User: The target is an integron gene cassette protein from Alcanivorax, possibly just one domain of it. The binder is a minibinder of 85 residues.
Target sequence: MDVIAALIELKPNSDNEVHDWKAFIENHKEQALESLRAEGVCVESWFSLALEGKDYLLCYMRADSIKQSQHVMADSSNPVDTRHRQFKENAWVWGGQVKTELLVDLATETDEQKSRR
Starting binder sequence: SLKEKLKKALDEAKKNIGNITPEMLQEIRDAVKELFDENDVNIELAVLVGLFRDALQELKEKGTVDPKKVERHIEQGEKILKKLQ

Computed backbone of the complex, before any changes:
């Protein structure tokens, strides 16, 4: 199980892009979940935050293999994945990803992964 | 190096922005993918693979692709390369 977190600076005045993207994902939640299953992603969470007058997104992801998941995403032509890439192109400050280091990872994977069965 | 390979592919497309070919887009996509594979996970690189794939698909299906869109993708690749150096 791979775990990453990525902090990504947003362009100024990206509020509408973020709101539109959030609404799109919520309205296509079943398609988004099917995409995550095809990628082998167990959890994908996006947070917004402001720090020192700038806006950011924080992506947290758990997957069988993050690199394999990203290959599947990169090759996908389904509408949810295409919209997701377009949002990232339009809203991100490119080159602005801040790396993180996983220090501690605690999960009750048995409870989380089996609670839906 | 993989960074020089990508830079060369980006430079070739930039030089020929008025006449982008599927081979140019494919070369860039493959170079970005190699760079992604050989580094710690960088989600910007992964998204860029997808953006060049989308542009390549558009060019193949429609016979043309918006040069301003390709210019943006090239600029995004250049920004990532600058940070990785």
């Amino acid at each position: 199980m791979d775990v990453i977190a990525a902090l990504i600076e947003l362009k100024p005045n990206s509020d509408n892009e973020v709101h539109d993207w959030k609404a799109f994902i919520e309205n296509h939640k079943e398609q988004a979940l099917e995409s995550l299953r095809a990628e082998g992603v167990c959890v994908e969470s996006w947070f917004s935050l402001a720090l020192e007058g700038k806006d950011y997104l924080l992506c947290y992801m758990r997957a069988d293999s993050i690199k394999q998941s990203q290959h599947v995403m990169a090759d996908s032509s389904n509408p949810v994945d295409t919209r997701h890439r377009q949002f990232k192109e339009n809203a991100w400050v490119w080159g602005g990803q801040v790396k993180t280091e996983l220090l501690v990872d605690l999960a009750t994977e048995t409870d989380e992964q089996k609670s839906r069965r | 190096s993989l960074k020089e390979k990508l830079k060369k592919a980006l430079d070739e497309a930039k030089k020929n922005i008025g006449n982008i070919t599927p081979e140019m887009l494919q070369e860039i996509r493959d170079a970005v993918k190699e760079l992604f594979d050989e580094n710690d996970v960088n989600i910007e690189l992964a998204v860029l693979v997808g953006l060049f794939r989308d542009a390549l698909q558009e060019l193949k299906e429609k016979g043309t692709v918006d040069p301003k869109k390709v210019e943006r993708h090239i600029e995004q690749g250049e920004k990532i390369l600058k940070k990785l150096q």
Where on the target does the binder sit?

Expert: It covers a mixed surface. One target helix offers I66, K67, Q70, H71, A74 and D75, and another offers R85, K88 and E89. Strand residues I4, A6 and I8 add a greasy patch, and a loop running from W92 to K99 brings two tryptophans, W92 and W94. The binder meets this surface with its helices 2, 3 and 4 and the loop between helices 2 and 3. Every structure and every binding effect discussed here is computed; nothing has been measured. Each mutant is compared with the reference, meaning the strongest predicted design up to that point, which at first is the starting binder.

User: Begin with helix 4 of the binder. What does I80F do?

Expert: In the reference, the binder's I80 rests against the target's W94. The mutant is expected to be a weaker binder, so the reference stays as it is. F80 loses W94 and only grazes the target's G95. Phenylalanine is just as greasy but larger, so a poorer fit is the likely reason.

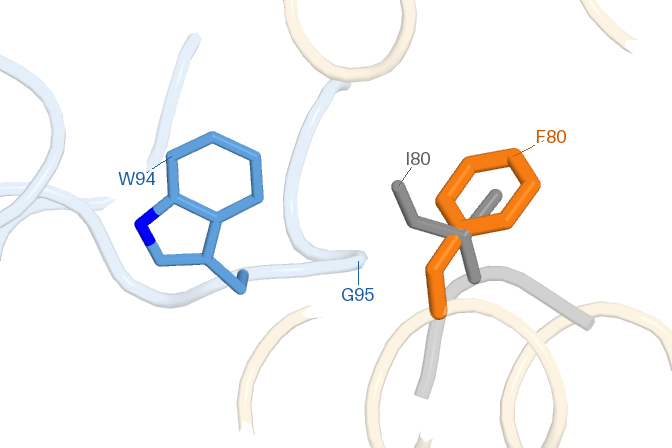
Close-up of I80F, with the old side chain in gray, the new one in orange and the target's W94 and G95 in blue. In every panel, a dashed line is a polar contact in that particular model; the text follows the consensus of the predictions, so the two can differ.

User: What about K83R, also in helix 4?

Expert: The binder's K83 lies against the target's G95, and its side chain hydrogen-bonds to the backbone of G95 and Q97. Swapping it for arginine is predicted to leave binding essentially unchanged, and the reference is kept. R83 repeats all of those contacts, which is plausible for one long, positively charged side chain replacing another.

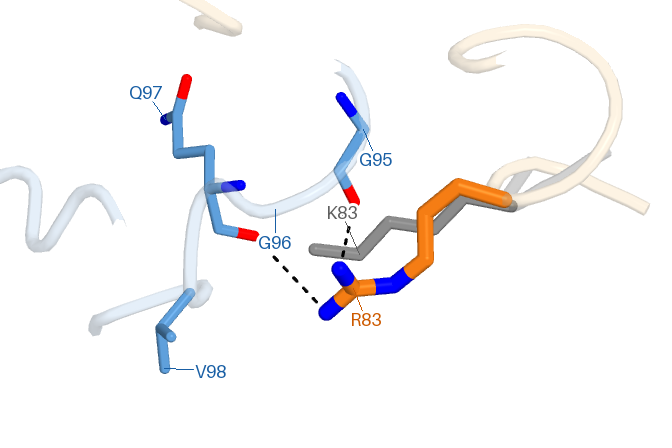
Close-up of K83R beside the target's G95, G96, Q97 and V98.

User: Now a double mutant, D37E/G50I. What are those residues doing?

Expert: D37, in helix 2 of the binder, hydrogen-bonds through its backbone to the target's K67 and also bonds to H71. G50, in helix 3, just brushes the target's A74 and R85. Together the two changes are predicted to weaken binding severely, so the reference stands. The model can't place the mutant dependably on the target, so there are no new contacts to read. A bulky isoleucine replacing glycine at a close approach may be part of the problem, but the pair can't be separated.

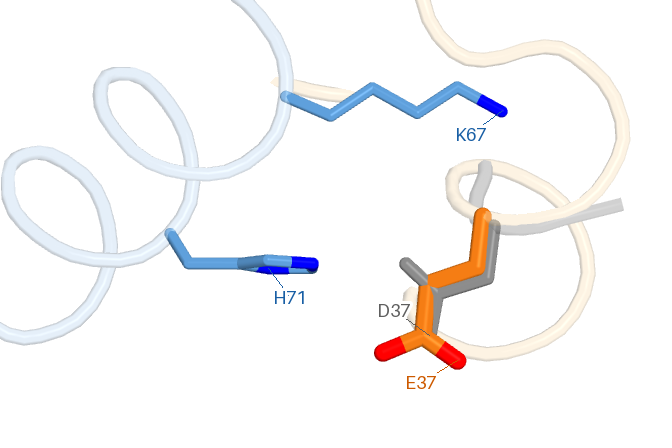
Close-up of D37E, with the variant laid onto the earlier design's pose, near the target's K67 and H71.

User: Back to helix 4, with Q76I?

Expert: The binder's Q76 sits against the target's W94. This mutant is expected to be a stronger binder, and it becomes the reference. I76 keeps W94 and adds contact with the target's E89. A nonpolar side chain probably suits the face of a tryptophan better than a polar one. The gain comes despite losses nearby, including the salt bridge between the binder's R72 and the target's E89.

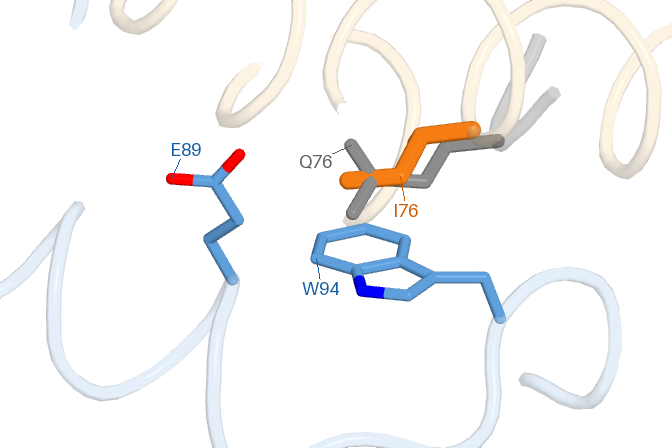
Close-up of Q76I with the target's E89 and W94.

User: With I76 in place, consider I43Q/E44Y at the start of helix 3.

Expert: The binder's I43 touches the target's W92 and Q97 and forms a backbone hydrogen bond to Q97. E44 is busier: it lies against W94, G95 and Q97, its side chain bonds to the backbone of G95 and G96, and its own backbone bonds to Q97. The double mutant is predicted to diminish binding greatly, and the reference holds. Q43 keeps only W92. Y44 spreads over W92, W94, G95 and G96 but bonds only to the backbone of G95. More aromatic contact evidently doesn't make up for the rest, though which change costs more is unclear.

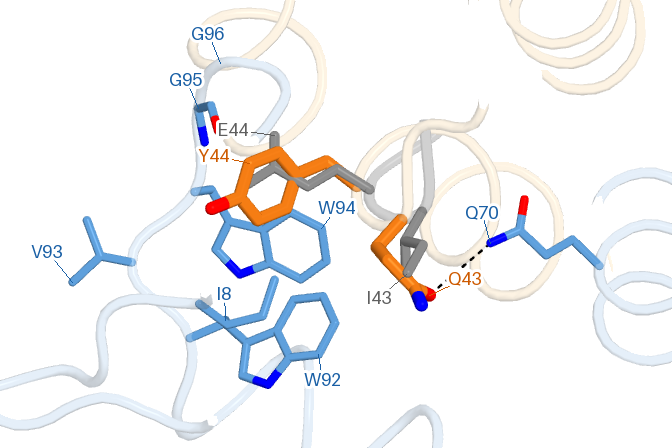
Close-up of I43Q and E44Y around the target's I8, Q70, W92, V93, W94, G95 and G96.

User: Then take E44 alone. How does E44T fare?

Expert: The contacts at stake are the ones just described for E44. On its own, this change is predicted to weaken binding, by a plain margin rather than a drastic one, and the reference is unchanged. T44 still touches the target's W92, W94 and Q97, but every hydrogen bond made by E44 is gone. Threonine is shorter and uncharged, which probably explains why it can't replace them.

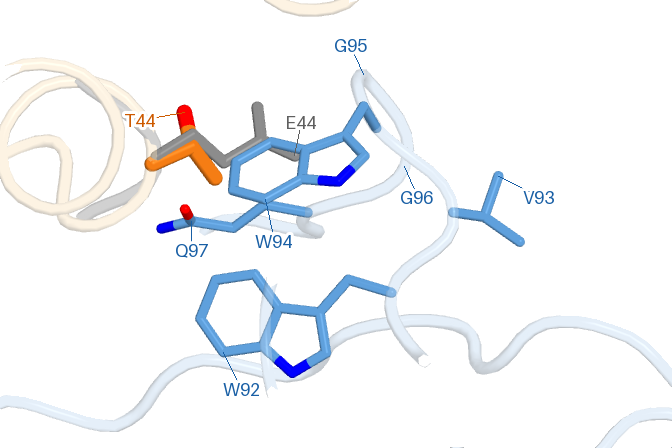
Close-up of E44T with the target's W92, V93, W94, G95, G96 and Q97.

User: And N42E/E44N, which pairs position 44 with the loop residue just before helix 3?

Expert: N42 makes only marginal contact with the target's Q97, while E44 has the bonding network already described. The mutant is expected to be a far weaker binder, so the reference remains. E42 does gain a salt bridge with the target's K99, but N44 is left touching only W94, and the binder's K79 loses W94 as well. The new charge pair apparently can't offset those losses, although N42E is never judged alone here.

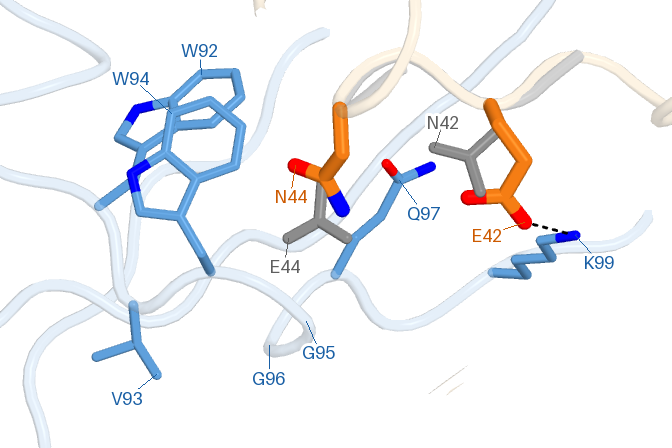
Close-up of N42E and E44N with the target's W92, V93, W94, G95, G96, Q97 and K99.

User: What about V47A/L59A, both in helix 3?

Expert: The binder's V47 lies against the target's K88, W92 and W94. L59 has no steady contact with the target. The pair is predicted to boost binding, and this mutant becomes the reference. Yet A47 touches only W94, and A59 still touches nothing on the target. Elsewhere, the binder's R72 regains its salt bridge with the target's E89. The contacts don't account clearly for the gain, and it can't be assigned to either change.

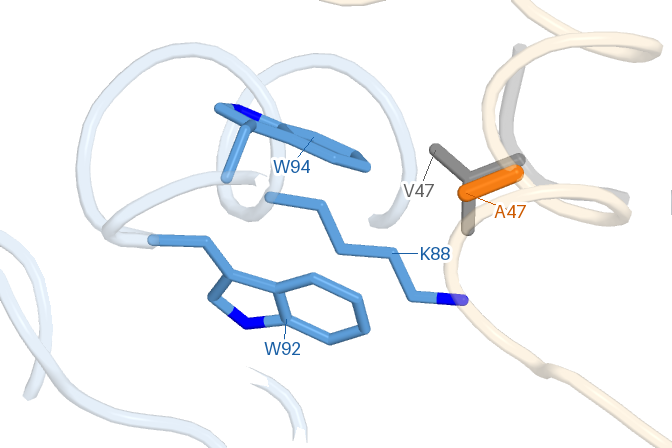
Close-up of V47A with the target's K88, W92 and W94.

User: Position 44 again, this time as E44D/G50A.

Expert: In the current reference, the binder's E44 touches the target's W92, W94, G95 and Q97, and its side chain bonds to the backbone of G95, G96 and Q97. Its own backbone also bonds to Q97. G50 only skims A74 and R85. Binding is predicted to weaken drastically, and the reference is retained. The model finds no reliable placement, so the new contacts can't be described. Aspartate keeps the charge of glutamate but is shorter, which may leave it out of reach; the share due to G50A is unknown.

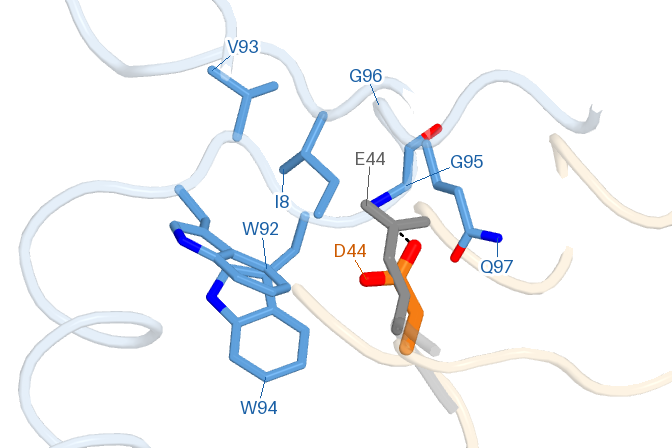
Close-up of E44D near the target's I8, W92, V93, W94, G95, G96 and Q97.

User: Does K83R behave differently in this newer background?

Expert: Here the binder's K83 simply lies against the target's G95, without the earlier side-chain bonds. The mutant is expected to bind about as well as the reference, which isn't replaced. R83 makes the same contact with G95. As before, similar size and equal charge probably make the two interchangeable.

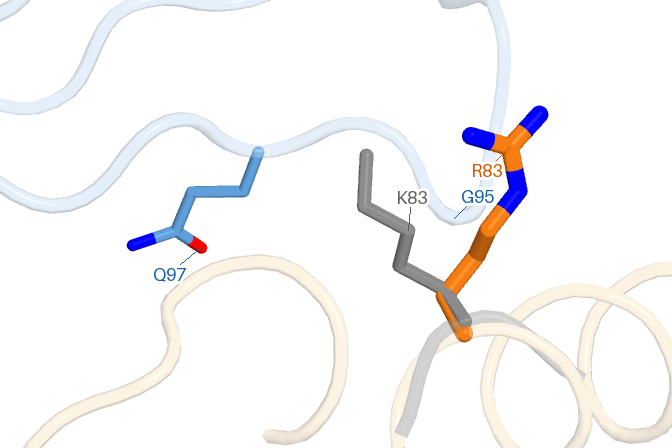
Close-up of K83R with the target's G95 and Q97.

User: Next is L51Y/I76Q, which puts glutamine back at position 76.

Expert: The binder's L51, in helix 3, touches the target's R85 and E89, while I76 touches E89 and W94. This mutant is predicted to diminish binding heavily, and the reference stays. Y51 actually gains: it adds W94 and bonds to the backbone of R85 and E89. Q76 keeps W94 but loses E89. Restoring a polar residue beside the tryptophan is a likely part of the cost, in line with the earlier Q76I result. Whether L51Y helps or harms by itself remains open.

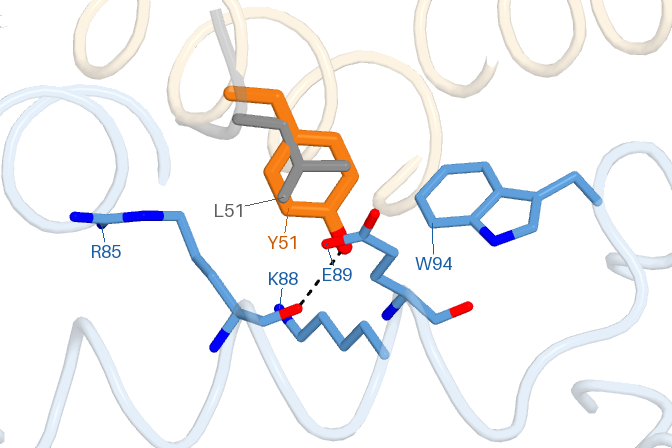
Close-up of L51Y with the target's R85, K88, E89 and W94.

User: How about I43Y by itself?

Expert: The binder's I43 now touches the target's A6, I8 and W92, and its backbone bonds to Q97. The change is expected to give a weaker binder, so the reference carries on. Y43 keeps A6, W92 and the backbone bond, gives up I8, and picks up I66 and Q70. Tyrosine is larger and carries a polar hydroxyl, so it probably suits this greasy pocket less well than isoleucine.

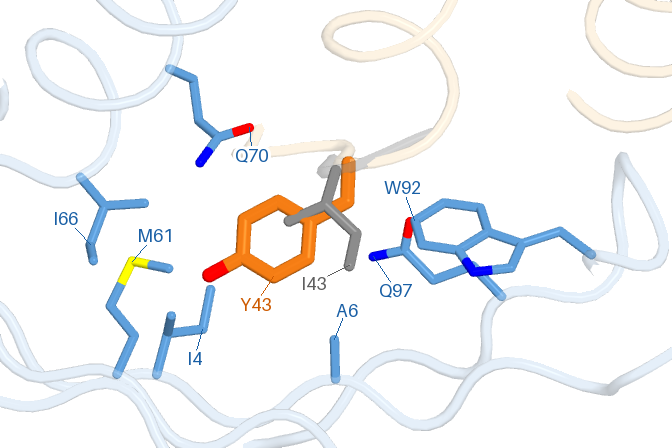
Close-up of I43Y with the target's I4, A6, M61, I66, Q70, W92 and Q97.

User: And A47K, at the position that recently became alanine?

Expert: The binder's A47 rests against the target's W94. Lysine here is predicted to weaken binding severely, and the reference is kept. The model no longer settles the mutant on the target with any confidence. A long, charged side chain is a poor match for a tight spot beside tryptophan, and the target's own positive K88 is close by, so both size and charge may count against it.

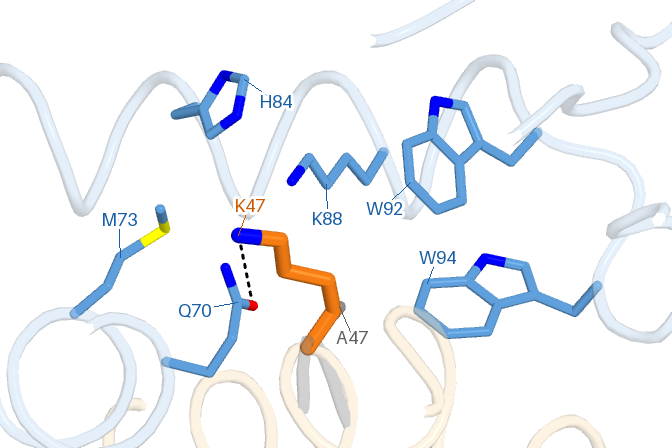
Close-up of A47K with the target's Q70, M73, H84, K88, W92 and W94.

User: What does K33R do in helix 2?

Expert: The binder's K33 lies against the target's H71. Binding is predicted to stay level, and the reference doesn't change. R33 keeps H71, adds a hydrogen bond to it and forms a salt bridge with the target's D75. Those extras would suggest a gain that the prediction doesn't show. One possible reason is that the binder's R29 already pairs with D75.

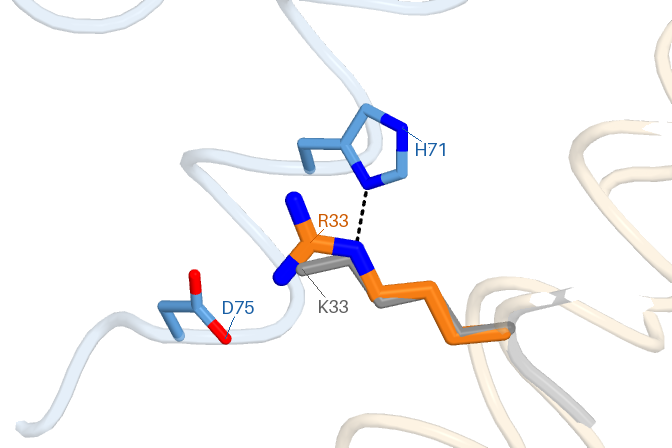
Close-up of K33R with the target's H71 and D75.

User: And H73R in helix 4?

Expert: The binder's H73 hydrogen-bonds to the target's E89. The mutant is predicted to strengthen binding, and it becomes the reference. R73 lies against E89 and forms a salt bridge with it. Arginine carries a full positive charge, whereas histidine is mostly neutral at ordinary pH, so a better charge match with the acidic E89 is the likely reason.

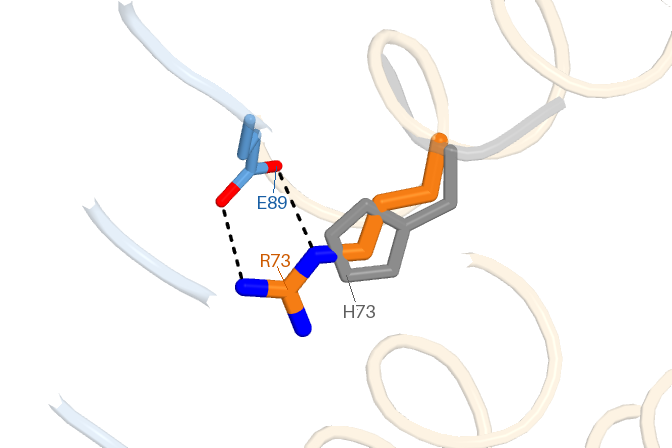
Close-up of H73R with the target's E89.

User: What happens with N39D, in the loop after helix 2?

Expert: The binder's N39 makes a backbone hydrogen bond to the target's K67. The mutant is expected to match the reference, which stays in place. D39 makes the same bond. Since the backbone provides it, the side chain probably matters little here.

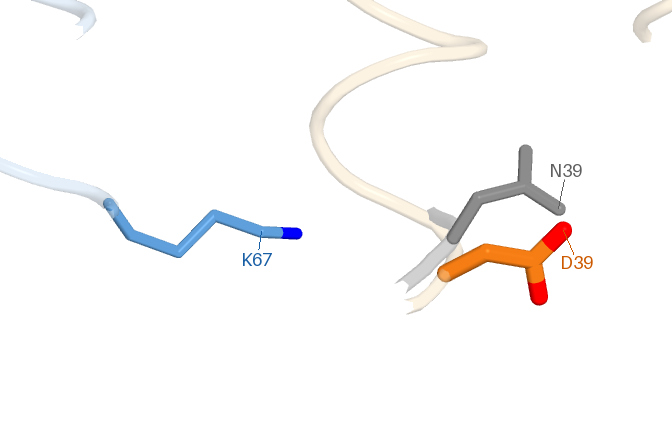
Close-up of N39D with the target's K67.

User: Now D54Y, in helix 3.

Expert: The binder's D54 forms a salt bridge with the target's R85. Replacing it is predicted to diminish binding greatly, so the reference is untouched. Y54 has only faint contact with the target's S76, S77, T82 and R85. The binder's R53 gains a salt bridge with D75, but that doesn't rescue the mutant. Tyrosine has no negative charge to offer R85, which likely explains much of the loss.

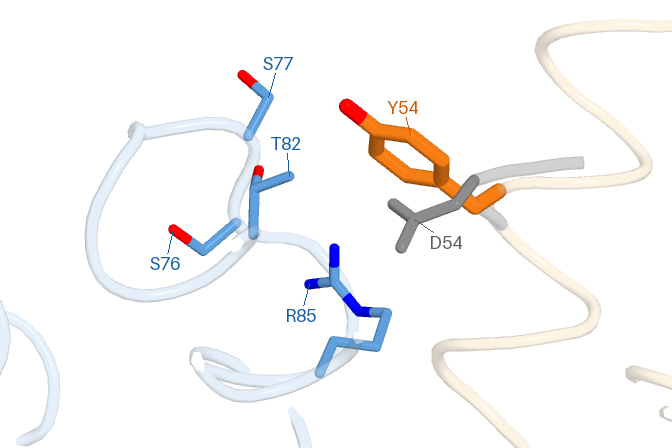
Close-up of D54Y with the target's S76, S77, T82 and R85.

User: And D37A/G50V?

Expert: The binder's D37 bonds through its backbone to the target's K67 and also bonds to H71; G50 makes a backbone bond to R85. The double mutant is expected to be a much weaker binder, and the reference survives. A37 keeps the K67 bond but loses H71. V50 touches M73 and R85 without the backbone bond. The binder's F36 also loses its bond to K67 and its contact with H71. Added bulk at position 50 and lost polarity at 37 may both contribute, but their shares can't be told apart.

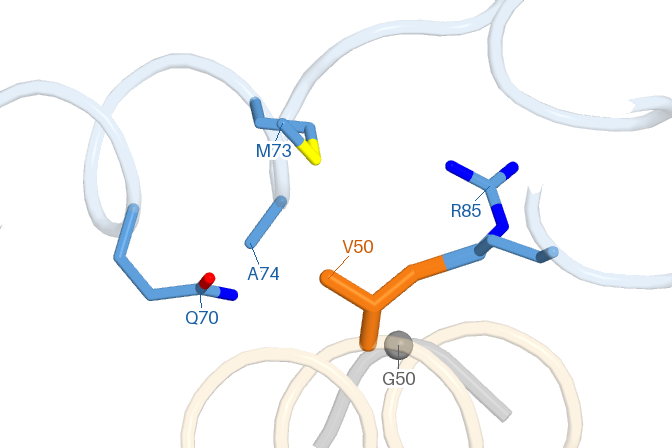
Close-up of G50V with the target's Q70, M73, A74 and R85.

User: Which design comes out on top, then?

Expert: It is the reference as it now stands: the starting binder with Q76I, V47A, L59A and H73R. It is predicted to bind far more strongly than the start.
Final binder sequence: SLKEKLKKALDEAKKNIGNITPEMLQEIRDAVKELFDENDVNIELAALVGLFRDALQEAKEKGTVDPKKVERRIEIGEKILKKLQ

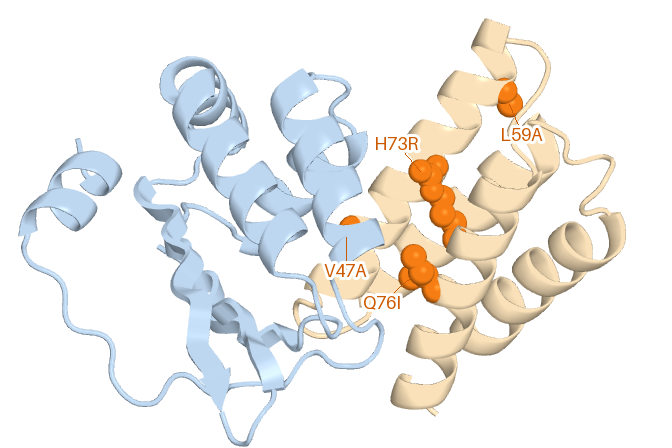
The whole final complex, with the target in pale blue, the binder in pale orange and the side chains that differ from the start as orange spheres.

User: So what does this target want from a binder?

Expert: Around the target's W94, the predictions favor nonpolar side chains of moderate size: isoleucine at binder positions 76 and 80, rather than glutamine at 76 or phenylalanine at 80. At 47 they favor small alanine and strongly disfavor lysine, though alanine's edge over valine is uncertain because it arrived with L59A. Isoleucine also looks best at 43, facing the target's A6, I8 and W92; tyrosine does worse there, and glutamine fails alongside another change.

Charge should answer charge. The predictions favor arginine at 73 opposite the target's E89 and aspartate at 54 opposite R85. Glutamate at 44 seems valuable for its bonds to the loop at G95 to Q97: threonine alone costs binding, and tyrosine, asparagine and aspartate all lose badly, though each comes with a second change.

Glycine at 50 and aspartate at 37 look worth keeping, but more cautiously, because neither is ever changed alone. Positions 33 and 83 accept lysine or arginine equally, and 39 accepts asparagine or aspartate, so little is expected from those swaps. What to avoid, on these predictions, is bulk or stray charge where helix 3 sits close to the target, and giving up the bonds of E44 or D54 for extra contact elsewhere.